Changing a nanobody against a flavin reductase, one variant at a time

The target is a flavin reductase family protein from Actinomycetes.

Target sequence, numbered from 1: MRERADAPTDRGYRTTMGLFATGVTVITVGDGRVRHGMTASAVMSVSLRPPLLAVAVDTRAYTNQMIRRAGHFTVNVLAEGQEQVALRFARAMAREAELFGPDPSPTGATGDPLLPHTLAHLCCELASAYEEGDHILYVGRVTALWRADDPRPPLIFNRGRFCSTNCRVCITRLDPTEALCALIEG

Starting nanobody, also numbered straight through from 1: QVQLQESGGGLVQAGGSLRLTCALSERTLSILVLGWFRQPPGKEREFVASLFYNNGNTHYTDSVKGRFTISRDNAENTLYLQMNSLKTEDTAVYYCAASNSTRPTLIEYFVYWGQGTQVTVSS

Modelled complex:
Amino acid sequence: MRERADAPTDRGYRTTMGLFATGVTVITVGDGRVRHGMTASAVMSVSLRPPLLAVAVDTRAYTNQMIRRAGHFTVNVLAEGQEQVALRFARAMAREAELFGPDPSPTGATGDPLLPHTLAHLCCELASAYEEGDHILYVGRVTALWRADDPRPPLIFNRGRFCSTNCRVCITRLDPTEALCALIEG
Amino acid sequence: QVQLQESGGGLVQAGGSLRLTCALSERTLSILVLGWFRQPPGKEREFVASLFYNNGNTHYTDSVKGRFTISRDNAENTLYLQMNSLKTEDTAVYYCAASNSTRPTLIEYFVYWGQGTQVTVSS
């Protein structure tokens, strides 16, 4: 039986992509004057040698100007229970004080603000940028990273909802020399 | 779609000065480096100068250091190359270029190109 294929509508595309579960991050950036951040699920590992990741940012987002000015950004990986952090940084018109409060943020190696209580952060220098449709795809070279030493599950986004994981099968025994680049485990 | 258009080329005596201008048709967020290249008669296109968008840092090929200055206006739509103390070996077609990479000197990282403007330096 042959399935009929339809041209994608905006809703159809979002619904279909929503079946692909992702982690949830907040991209943070500071330029020495102001702090900014935005929630992003379009984050991917690109390379191990050198360590590269990519993030996709809506062309309308103020985050673009900040990344371009600073030349760096940090990926903050959210844990289960940080849904309100994700919602706060998802607001398009939020001001710095609404995002970060009045107190100074700790900063990572690249000078970007760090969010508290996350699972990890990856500090990146901007390597390249690609304007693609309604997003800019930024490739970042990871220059410093940190991860929490705790068992909290990640915050997950799937089918338009925040979820979490319950790990049942571990595959940490993949031979690193034979592993595909897209399946990277530390 | 980004388009680059050079102007300001022409004939000039050795020791003279010339200012090249490059207009960008639109501002794009993916451009990280702006640059000038040149192609001397019978030779391959070579790097002249580049400028980082984010901090204004500049790089120059050795043969033009101290004589050429790359700059841009505050509106970020126009790139300049001020060429002083011109020599006959500066004769070339000069190209404006833009890169979406932070590698400021390598020609393969420049993805947008102008059509070129001729500069001829007579003795």
């Amino acid at each position: 039986m042959r399935e009929r294929a339809d041209a994608p509508t905006d809703r159809g595309y979002r619904t279909t992509m929503g079946l692909f579960a992702t982690g949830v991050t907040v991209i943070t950036v500071g330029d020495g004057r102001v702090r900014h951040g935005m929630t992003a699920s379009a984050v991917m590992s690109v390379s191990l040698r050198p360590p590269l990741l990519a993030v996709a940012v809506d062309t309308r987002a103020y985050t673009n100007q900040m990344i371009r000015r600073a030349g760096h950004f940090t990926v903050n990986v959210l844990a289960e229970g940080q849904e309100q952090v994700a919602l706060r940084f998802a607001r398009a018109m939020a001001r710095e004080a609404e995002l970060f409060g009045p107190d100074p943020s700790p900063t990572g190696a690249t000078g970007d603000p760090l969010l508290p209580h996350t699972l990890a952060h990856l500090c990146c220098e901007l390597a390249s940028a690609y304007e693609e449709g309604d997003h800019i795809l930024y490739v970042g070279r990871v220059t410093a990273l940190w991860r929490a030493d705790d068992p909290r599950p990640p915050l997950i986004f799937n089918r338009g909802r925040f979820c979490s994981t319950n790990c049942r099968v571990c595959i940490t025994r993949l031979d690193p020399t034979e592993a595909l680049c897209a399946l990277i485990e530390g | 779609q980004v388009q680059l258009q050079e102007s300001g080329g022409g004939l000039v005596q050795a020791g003279g000065s010339l200012r090249l201008t490059c207009a960008l048709s639109e501002r794009t967020l993916s451009i990280l480096v702006l640059g000038w290249f040149r192609q001397p008669p019978g030779k391959e296109r070579e790097f002249v100068a580049s400028l980082f968008y984010n901090n204004g840092n500049t790089h120059y090929t050795d043969s033009v250091k101290g004589r050429f200055t790359i700059s841009r206006d505050n509106a970020e739509n126009t790139l300049y190359l001020q060429m002083n103390s011109l020599k006959t070996e500066d004769t070339a077609v000069y190209y404006c270029a833009a890169s979406n990479s932070t590698r400021p000197t390598l020609i393969e990282y420049f993805v947008y190109w102008g059509q070129g403007t001729q500069v001829t330096v007579s003795s």

Every structure and every binding outcome here is computed, not measured, and any of them could be wrong.

1. Problem: In the starting design, the first lead, the backbone of I31 (CDR1) hydrogen-bonds to target R68. In CDR3, N100 and T102 pair backbone to backbone with target A129 and A127, and their side chains also bond to those residues' backbones. S101 only grazes A127 and S128. What would you expect if I31→T/N100→D/S101→A/T102→L were applied to the binder and then tested against the target? Solution: Expect weaker binding, probably. The model offers no interface to trust for this variant, so the four can't be separated. One plausible factor is that leucine at 102 cannot make threonine's side-chain hydrogen bond.

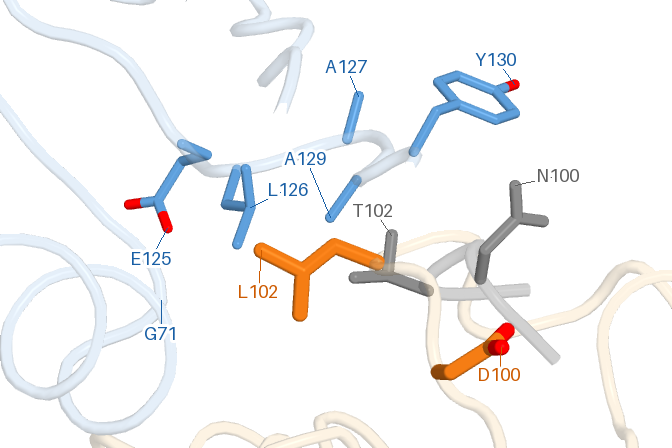
T102→L and N100→D near target L126, A127 and A129, with the old side chains in gray, the new ones in orange and the target's residues in blue. Only one of the repeated predictions is pictured each time, with dashes for its possible hydrogen bonds; the text goes by what most predictions agree on, which may be fewer bonds.

2. Problem: L29 (CDR1) packs on target N64 and I136, its neighbor S30 lies against A129, Y130 and E131, and Y53 (CDR2) packs on R68. S101 makes only slight contact. Following L29→V/S30→G/Y53→E/S101→G, how does the binder compare with the current lead in its binding to the target? Solution: It is predicted to bind worse, and the lead stays. The new contacts can't be read with confidence. Glycine has no side chain to cover what S30 covered, which may be part of the loss.

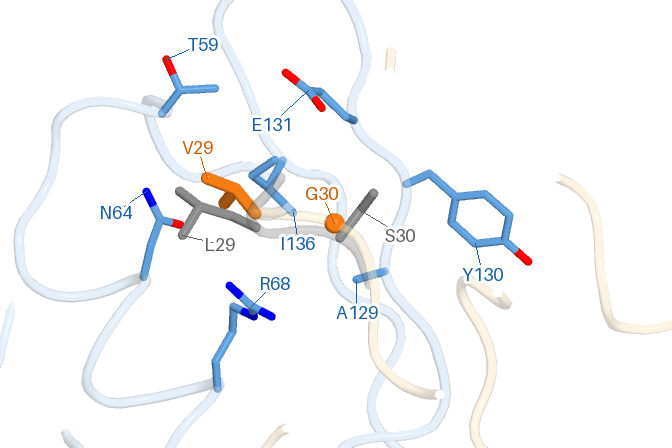
L29→V and S30→G beside target N64, I136, A129, Y130 and E131.

3. Problem: Two CDR1 residues change together. S30 sits against target A129, Y130 and E131, while L32 packs on L126, S128 and A129. What's the binding outcome of S30→L/L32→F? Solution: A reduction, according to the prediction, so neither substitution is kept. The modelled complex is too uncertain to show where the new side chains settle. Phenylalanine is bulkier than leucine and may not fit L32's place, but the contacts don't settle the matter.

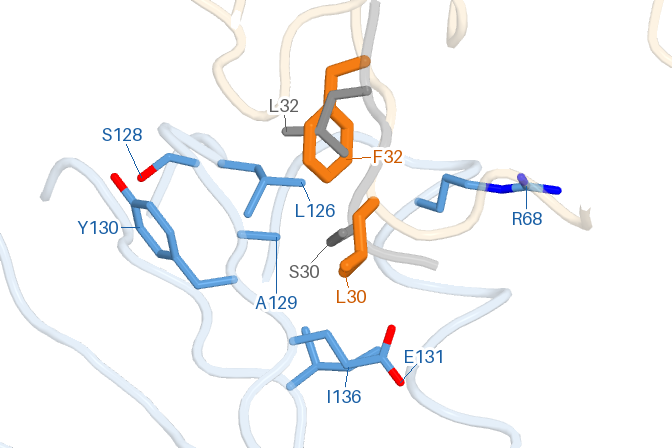
L32→F and S30→L near target L126, S128, A129 and Y130.

4. Problem: R27 (CDR1) holds its positive charge close to the like charge of target R68. L29 packs on N64 and I136, L32 on L126, S128 and A129, and T102 bonds with A127. What would you expect if R27→Y/L29→E/L32→E/T102→M were applied to the binder and then tested against the target? Solution: Expect weaker binding, likely; the starting design still leads. No reliable set of contacts emerges. A reasonable inference is that two glutamates put negative charge where greasy leucines had been packing.

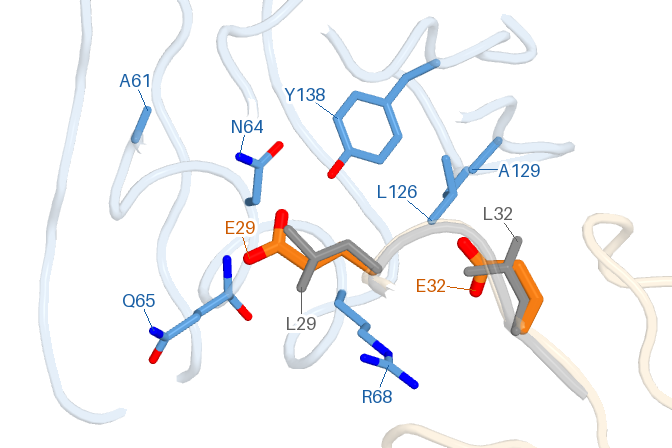
L29→E and L32→E, laid onto the earlier design's pose, near target N64, Q65, L126 and A129.

5. Problem: This variant is confined to CDR1. L29 packs on target N64 and I136, and I31 reaches R68 through its backbone. Following L29→V/I31→E, how does the binder compare with the current lead in its binding to the target? Solution: It is expected to bind worse, and the lead is unchanged. The model isn't sure how this variant sits. Valine is smaller than leucine, so it may cover less of the surface at 29, though the glutamate at 31 could equally be to blame.

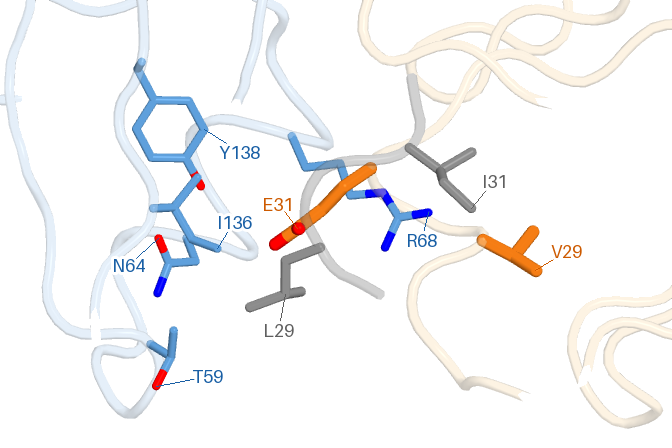
L29→V and I31→E, laid onto the earlier design's pose, near target N64, R68 and I136.

6. Problem: S30 and L32 lie along the target strand running from L126 to E131, Y53 packs on R68, and T102 bonds with A127 through both backbone and side chain. What's the binding outcome of S30→Q/L32→S/Y53→W/T102→V? Solution: A reduction is predicted, and all four are dropped. With no dependable view of the new interface, blame can't be assigned. Serine at 32 is smaller and more polar than leucine, which probably suits the packing there less well.

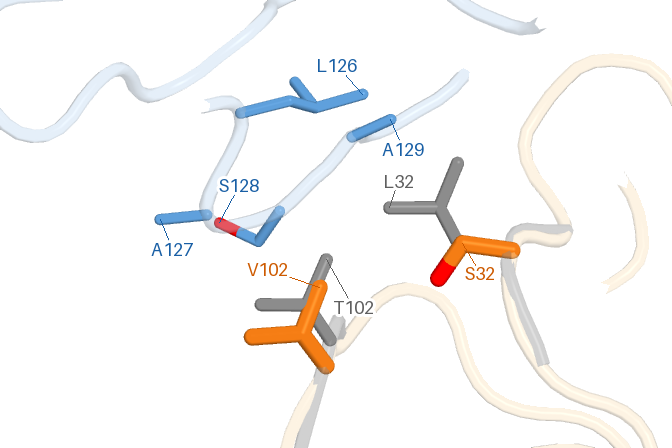
T102→V and L32→S, laid onto the earlier design's pose, near target L126, A127, S128 and A129.

7. Problem: L29 packs on target N64 and I136, and S30 on A129, Y130 and E131. What would you expect if L29→W/S30→M were applied to the binder and then tested against the target? Solution: Expect much stronger binding, probably. Both substitutions are carried forward in a new lead. W29 now packs on N64, Q65, R68 and I136, and its side chain hydrogen-bonds to the backbone of T59. M30 keeps the same three neighbors. L32 also gains packing on R68, while R27 is no longer close to that arginine. Tryptophan's large aromatic side chain likely helps cover more surface, but the pair is not tested apart here.

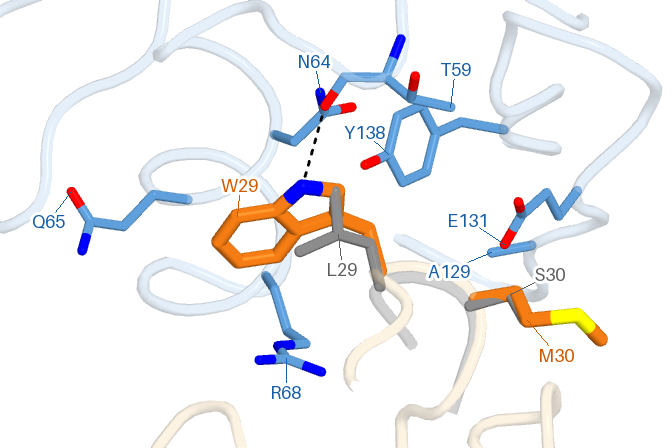
L29→W and S30→M near target T59, N64, Q65, R68 and A129.

8. Problem: The lead now carries W29 and M30. Its I31 still bonds to target R68 through the backbone, and Y53 packs on the same arginine. Following I31→N/Y53→H, how does the binder compare with the current lead in its binding to the target? Solution: It is predicted to bind far worse, so I31 and Y53 stay. The model can't place this variant convincingly. Since asparagine also has a backbone that could bond to R68, the contacts alone don't explain the size of the drop.

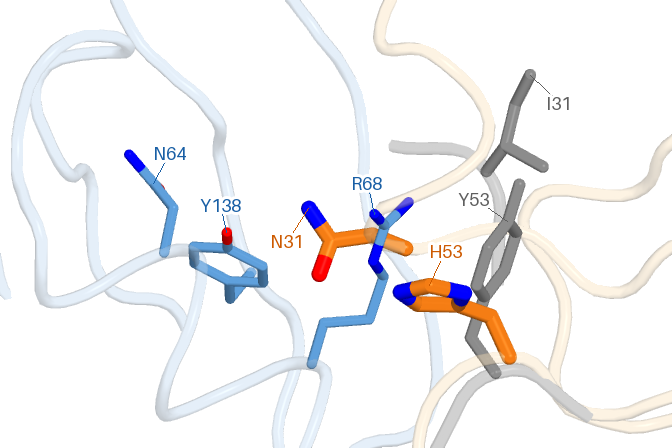
I31→N and Y53→H, laid onto the earlier design's pose, near target N64, R68 and Y138.

9. Problem: In the current lead, R27 has no steady contact with the target, and neither do R103 and Y109 in CDR3. N54 (CDR2) only skims R68, R69, A70 and G71. What's the binding outcome of R27→N/N54→S/R103→E/Y109→R? Solution: An improvement, by prediction, and all four join the lead. N27 now hydrogen-bonds to R68. S54 skims the same residues as before, and E103 and R109 still touch nothing steadily. The polar, uncharged asparagine may suit a spot beside an arginine better than another positive charge, but the four arrive together and none can claim the gain.

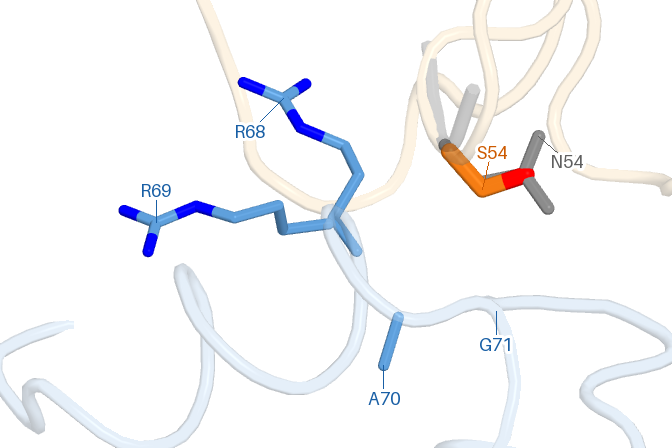
N54→S near target R68, R69, A70 and G71.

10. Problem: N27 now hydrogen-bonds to target R68, Y53 packs on it, and S54 lies lightly nearby. T102 pairs with A127 and bonds through its side chain to the backbones of L126 and A127. What would you expect if N27→D/Y53→N/S54→R/T102→D were applied to the binder and then tested against the target? Solution: Expect far weaker binding, likely; the lead holds. The modelled contacts are too unsure to use. Arginine at 54 would bring positive charge toward R68 and R69, a possible source of repulsion.

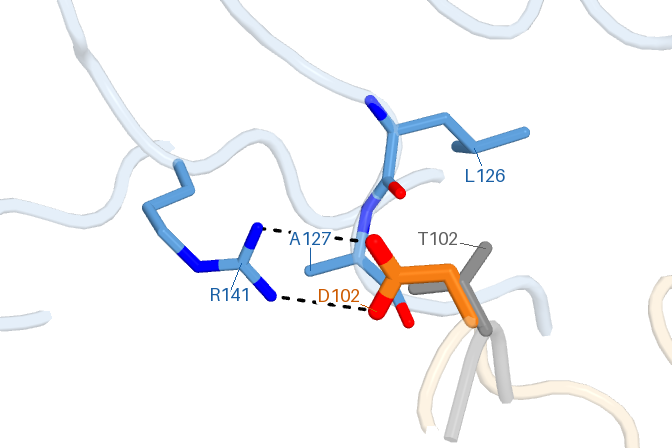
T102→D near target L126, A127 and R141.

11. Problem: W29 packs on target N64, Q65, R68 and I136 and bonds to the backbone of T59. L32 packs on R68, L126, S128 and A129. N100 bonds with A129, and S101 makes slight contact with A127 and S128. Following W29→Y/L32→G/N100→S/S101→G, how does the binder compare with the current lead in its binding to the target? Solution: It is expected to bind far worse, and nothing is kept. No firm picture of the interface survives. Glycine at 32 removes the side chain that did the packing, which probably contributes.

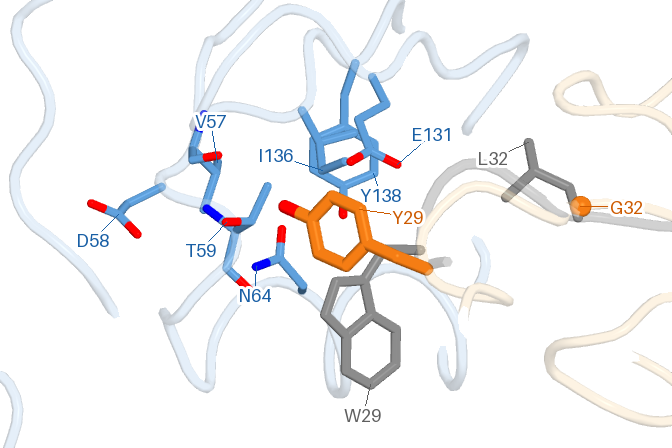
W29→Y and L32→G, laid onto the earlier design's pose, near target T59, N64, E131 and I136.

12. Problem: N27 bonds to target R68. T28 bonds to R68 through its backbone and also hydrogen-bonds to E131. N100 is tied to A129, and S101 hardly meets the target. What's the binding outcome of N27→W/T28→H/N100→I/S101→W? Solution: A large reduction is predicted, leaving the lead as it was. The model doesn't commit to a new arrangement. Isoleucine can't replace the side-chain hydrogen bond that N100 makes to A129's backbone, one likely cost among several possible ones.

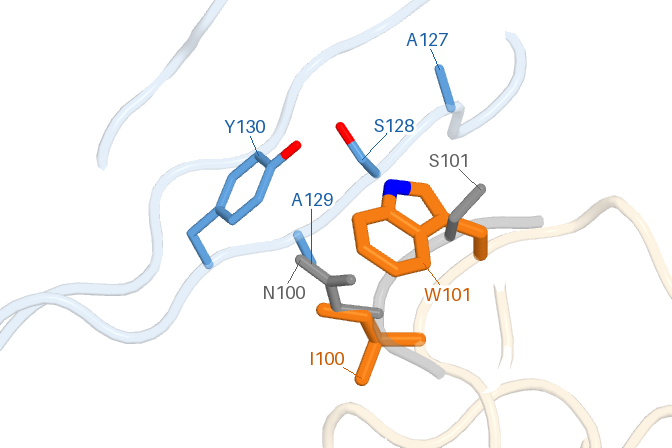
N100→I and S101→W near target A127, S128, A129 and Y130.

13. Problem: T28, Y53, N100 and S101 change at once, touching E131, R68, A129 and the A127–S128 stretch of the target. What would you expect if T28→V/Y53→W/N100→T/S101→N were applied to the binder and then tested against the target? Solution: Expect far weaker binding, probably, and no change of lead. Here the contacts can be followed. V28 keeps the backbone bond to R68 but loses the one to E131; T100 keeps its backbone pairing with A129 but loses the side-chain bond. W53 still packs on R68, and N101 gains packing on S128. Elsewhere, M30 leaves Y130 and L32 leaves R68. The lost hydrogen bonds and packing plausibly outweigh the one gain.

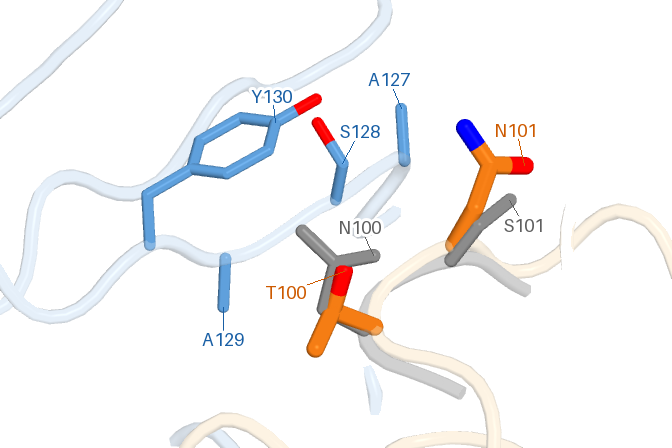
N100→T and S101→N near target A127, S128, A129 and Y130.

14. Problem: W29 and L32 both pack on target R68, among other residues, and I31 bonds to it through the backbone. S101 sits loosely by A127 and S128. Following W29→M/I31→T/L32→F/S101→R, how does the binder compare with the current lead in its binding to the target? Solution: It is predicted to bind much worse, so the lead remains. How the variant would dock is unclear. Methionine lacks tryptophan's aromatic ring and can't make its side-chain hydrogen bond to T59's backbone, a probable part of the loss.

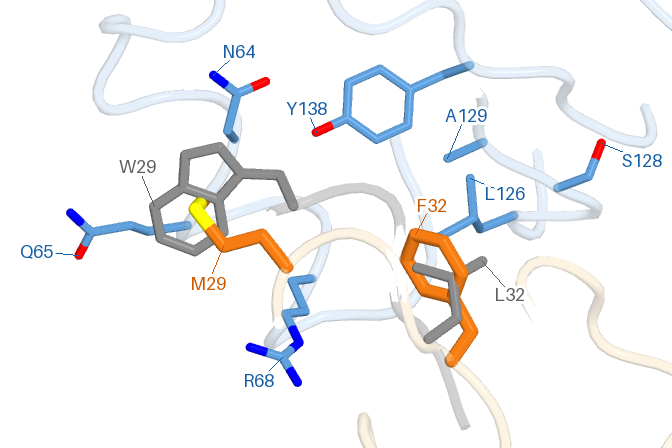
W29→M and L32→F near target N64, Q65, R68, L126 and A129.

15. Problem: N27 bonds to target R68, L32 packs on R68, L126, S128 and A129, and N100 and T102 bond along the strand at A129, A127 and L126. What's the binding outcome of N27→H/L32→S/N100→L/T102→V? Solution: A large reduction, on the model's estimate; all four are left behind. The new contacts remain unresolved. Leucine at 100 and valine at 102 both lack polar side-chain groups, so the side-chain hydrogen bonds to the strand would be expected to go.

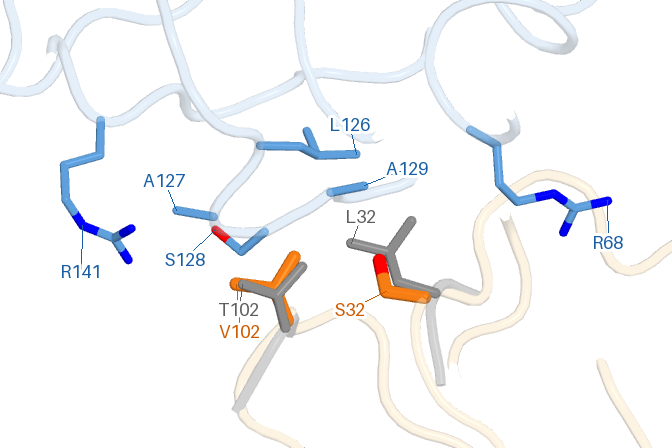
L32→S and T102→V, laid onto the earlier design's pose, near target R68, L126, A127 and A129.

16. Problem: N27 and I31 both bond to target R68, the first by its side chain and the second by its backbone. N100 bonds with A129, and S101 brushes A127 and S128. What would you expect if N27→T/I31→F/N100→R/S101→N were applied to the binder and then tested against the target? Solution: Expect much weaker binding, likely, with the lead untouched. The interface can't be modelled with confidence. Arginine is larger than asparagine and charged, so it may not fit at 100, but nothing here singles it out.

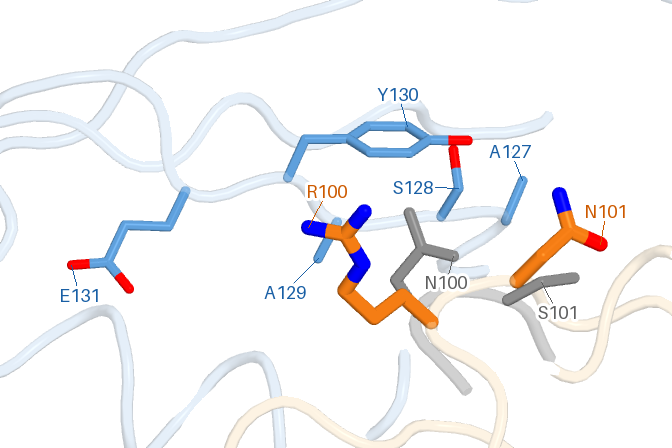
N100→R and S101→N near target A127, S128, A129 and Y130.

17. Problem: W29 packs on target N64, Q65, R68 and I136 and bonds to T59's backbone, while E103 has no steady contact. Following W29→L/E103→R, how does the binder compare with the current lead in its binding to the target? Solution: It is expected to bind far worse, and both residues stay as they were. L29 still packs on N64, Q65 and I136 but loses R68 and the bond to T59. R103 touches nothing steadily, just like E103. The smaller, nonaromatic leucine is therefore the likelier cause, though the two are not separated.

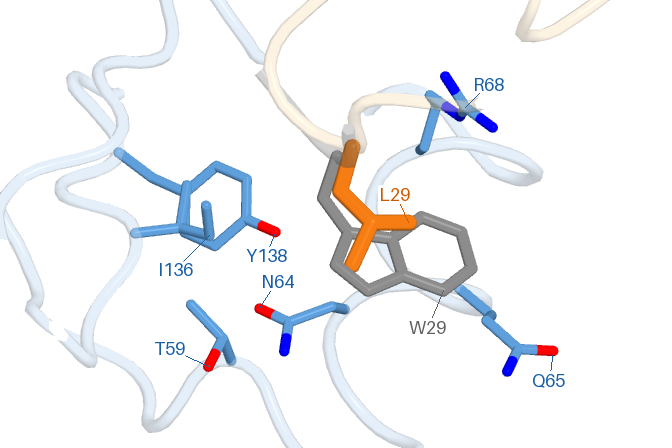
W29→L near target T59, N64, Q65, R68 and I136.

The best design overall is the lead set by the ninth variant, with N27, W29, M30, S54, E103 and R109. It is predicted to bind far better than the starting nanobody, with moderate confidence in its interface.

Final nanobody sequence: QVQLQESGGGLVQAGGSLRLTCALSENTWMILVLGWFRQPPGKEREFVASLFYSNGNTHYTDSVKGRFTISRDNAENTLYLQMNSLKTEDTAVYYCAASNSTEPTLIERFVYWGQGTQVTVSS

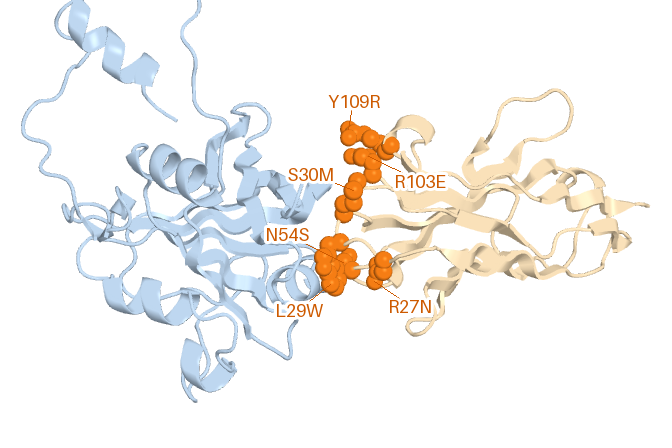
The whole final complex, with the target in pale blue, the binder in pale orange and the side chains that differ from the start as orange spheres.

What this target wants from a binder

The predictions favor a CDR1 that covers the helix around target N64–R68 and the strand from L126 to E131. Position 29 carries much of this. A large aromatic tryptophan is favored there, while valine, glutamate, tyrosine, methionine and leucine all appear in weaker variants. Position 30 accepts methionine in the lead, though its share of the gain is unknown. Position 32 favors leucine: phenylalanine, serine, glycine and glutamate all come with predicted losses. Asparagine at 27 offers R68 a hydrogen bond, and keeping T28, I31 and Y53 is the safer choice.

In CDR3, N100 and T102 are best left alone. Their side chains add hydrogen bonds to the backbone pairing with the strand, and no replacement at either position comes out ahead. Changes at S101 fare no better, despite its light contact.

Avoid acids in place of the greasy CDR1 residues, and don't count on a negative charge near R68 to help: the variants with glutamate at 31 or 53, or aspartate at 27, are all predicted to lose. Extra positive charge at 54 is also a risk. Most of these substitutions were made in company, so each preference is a lead to test singly, not a settled rule.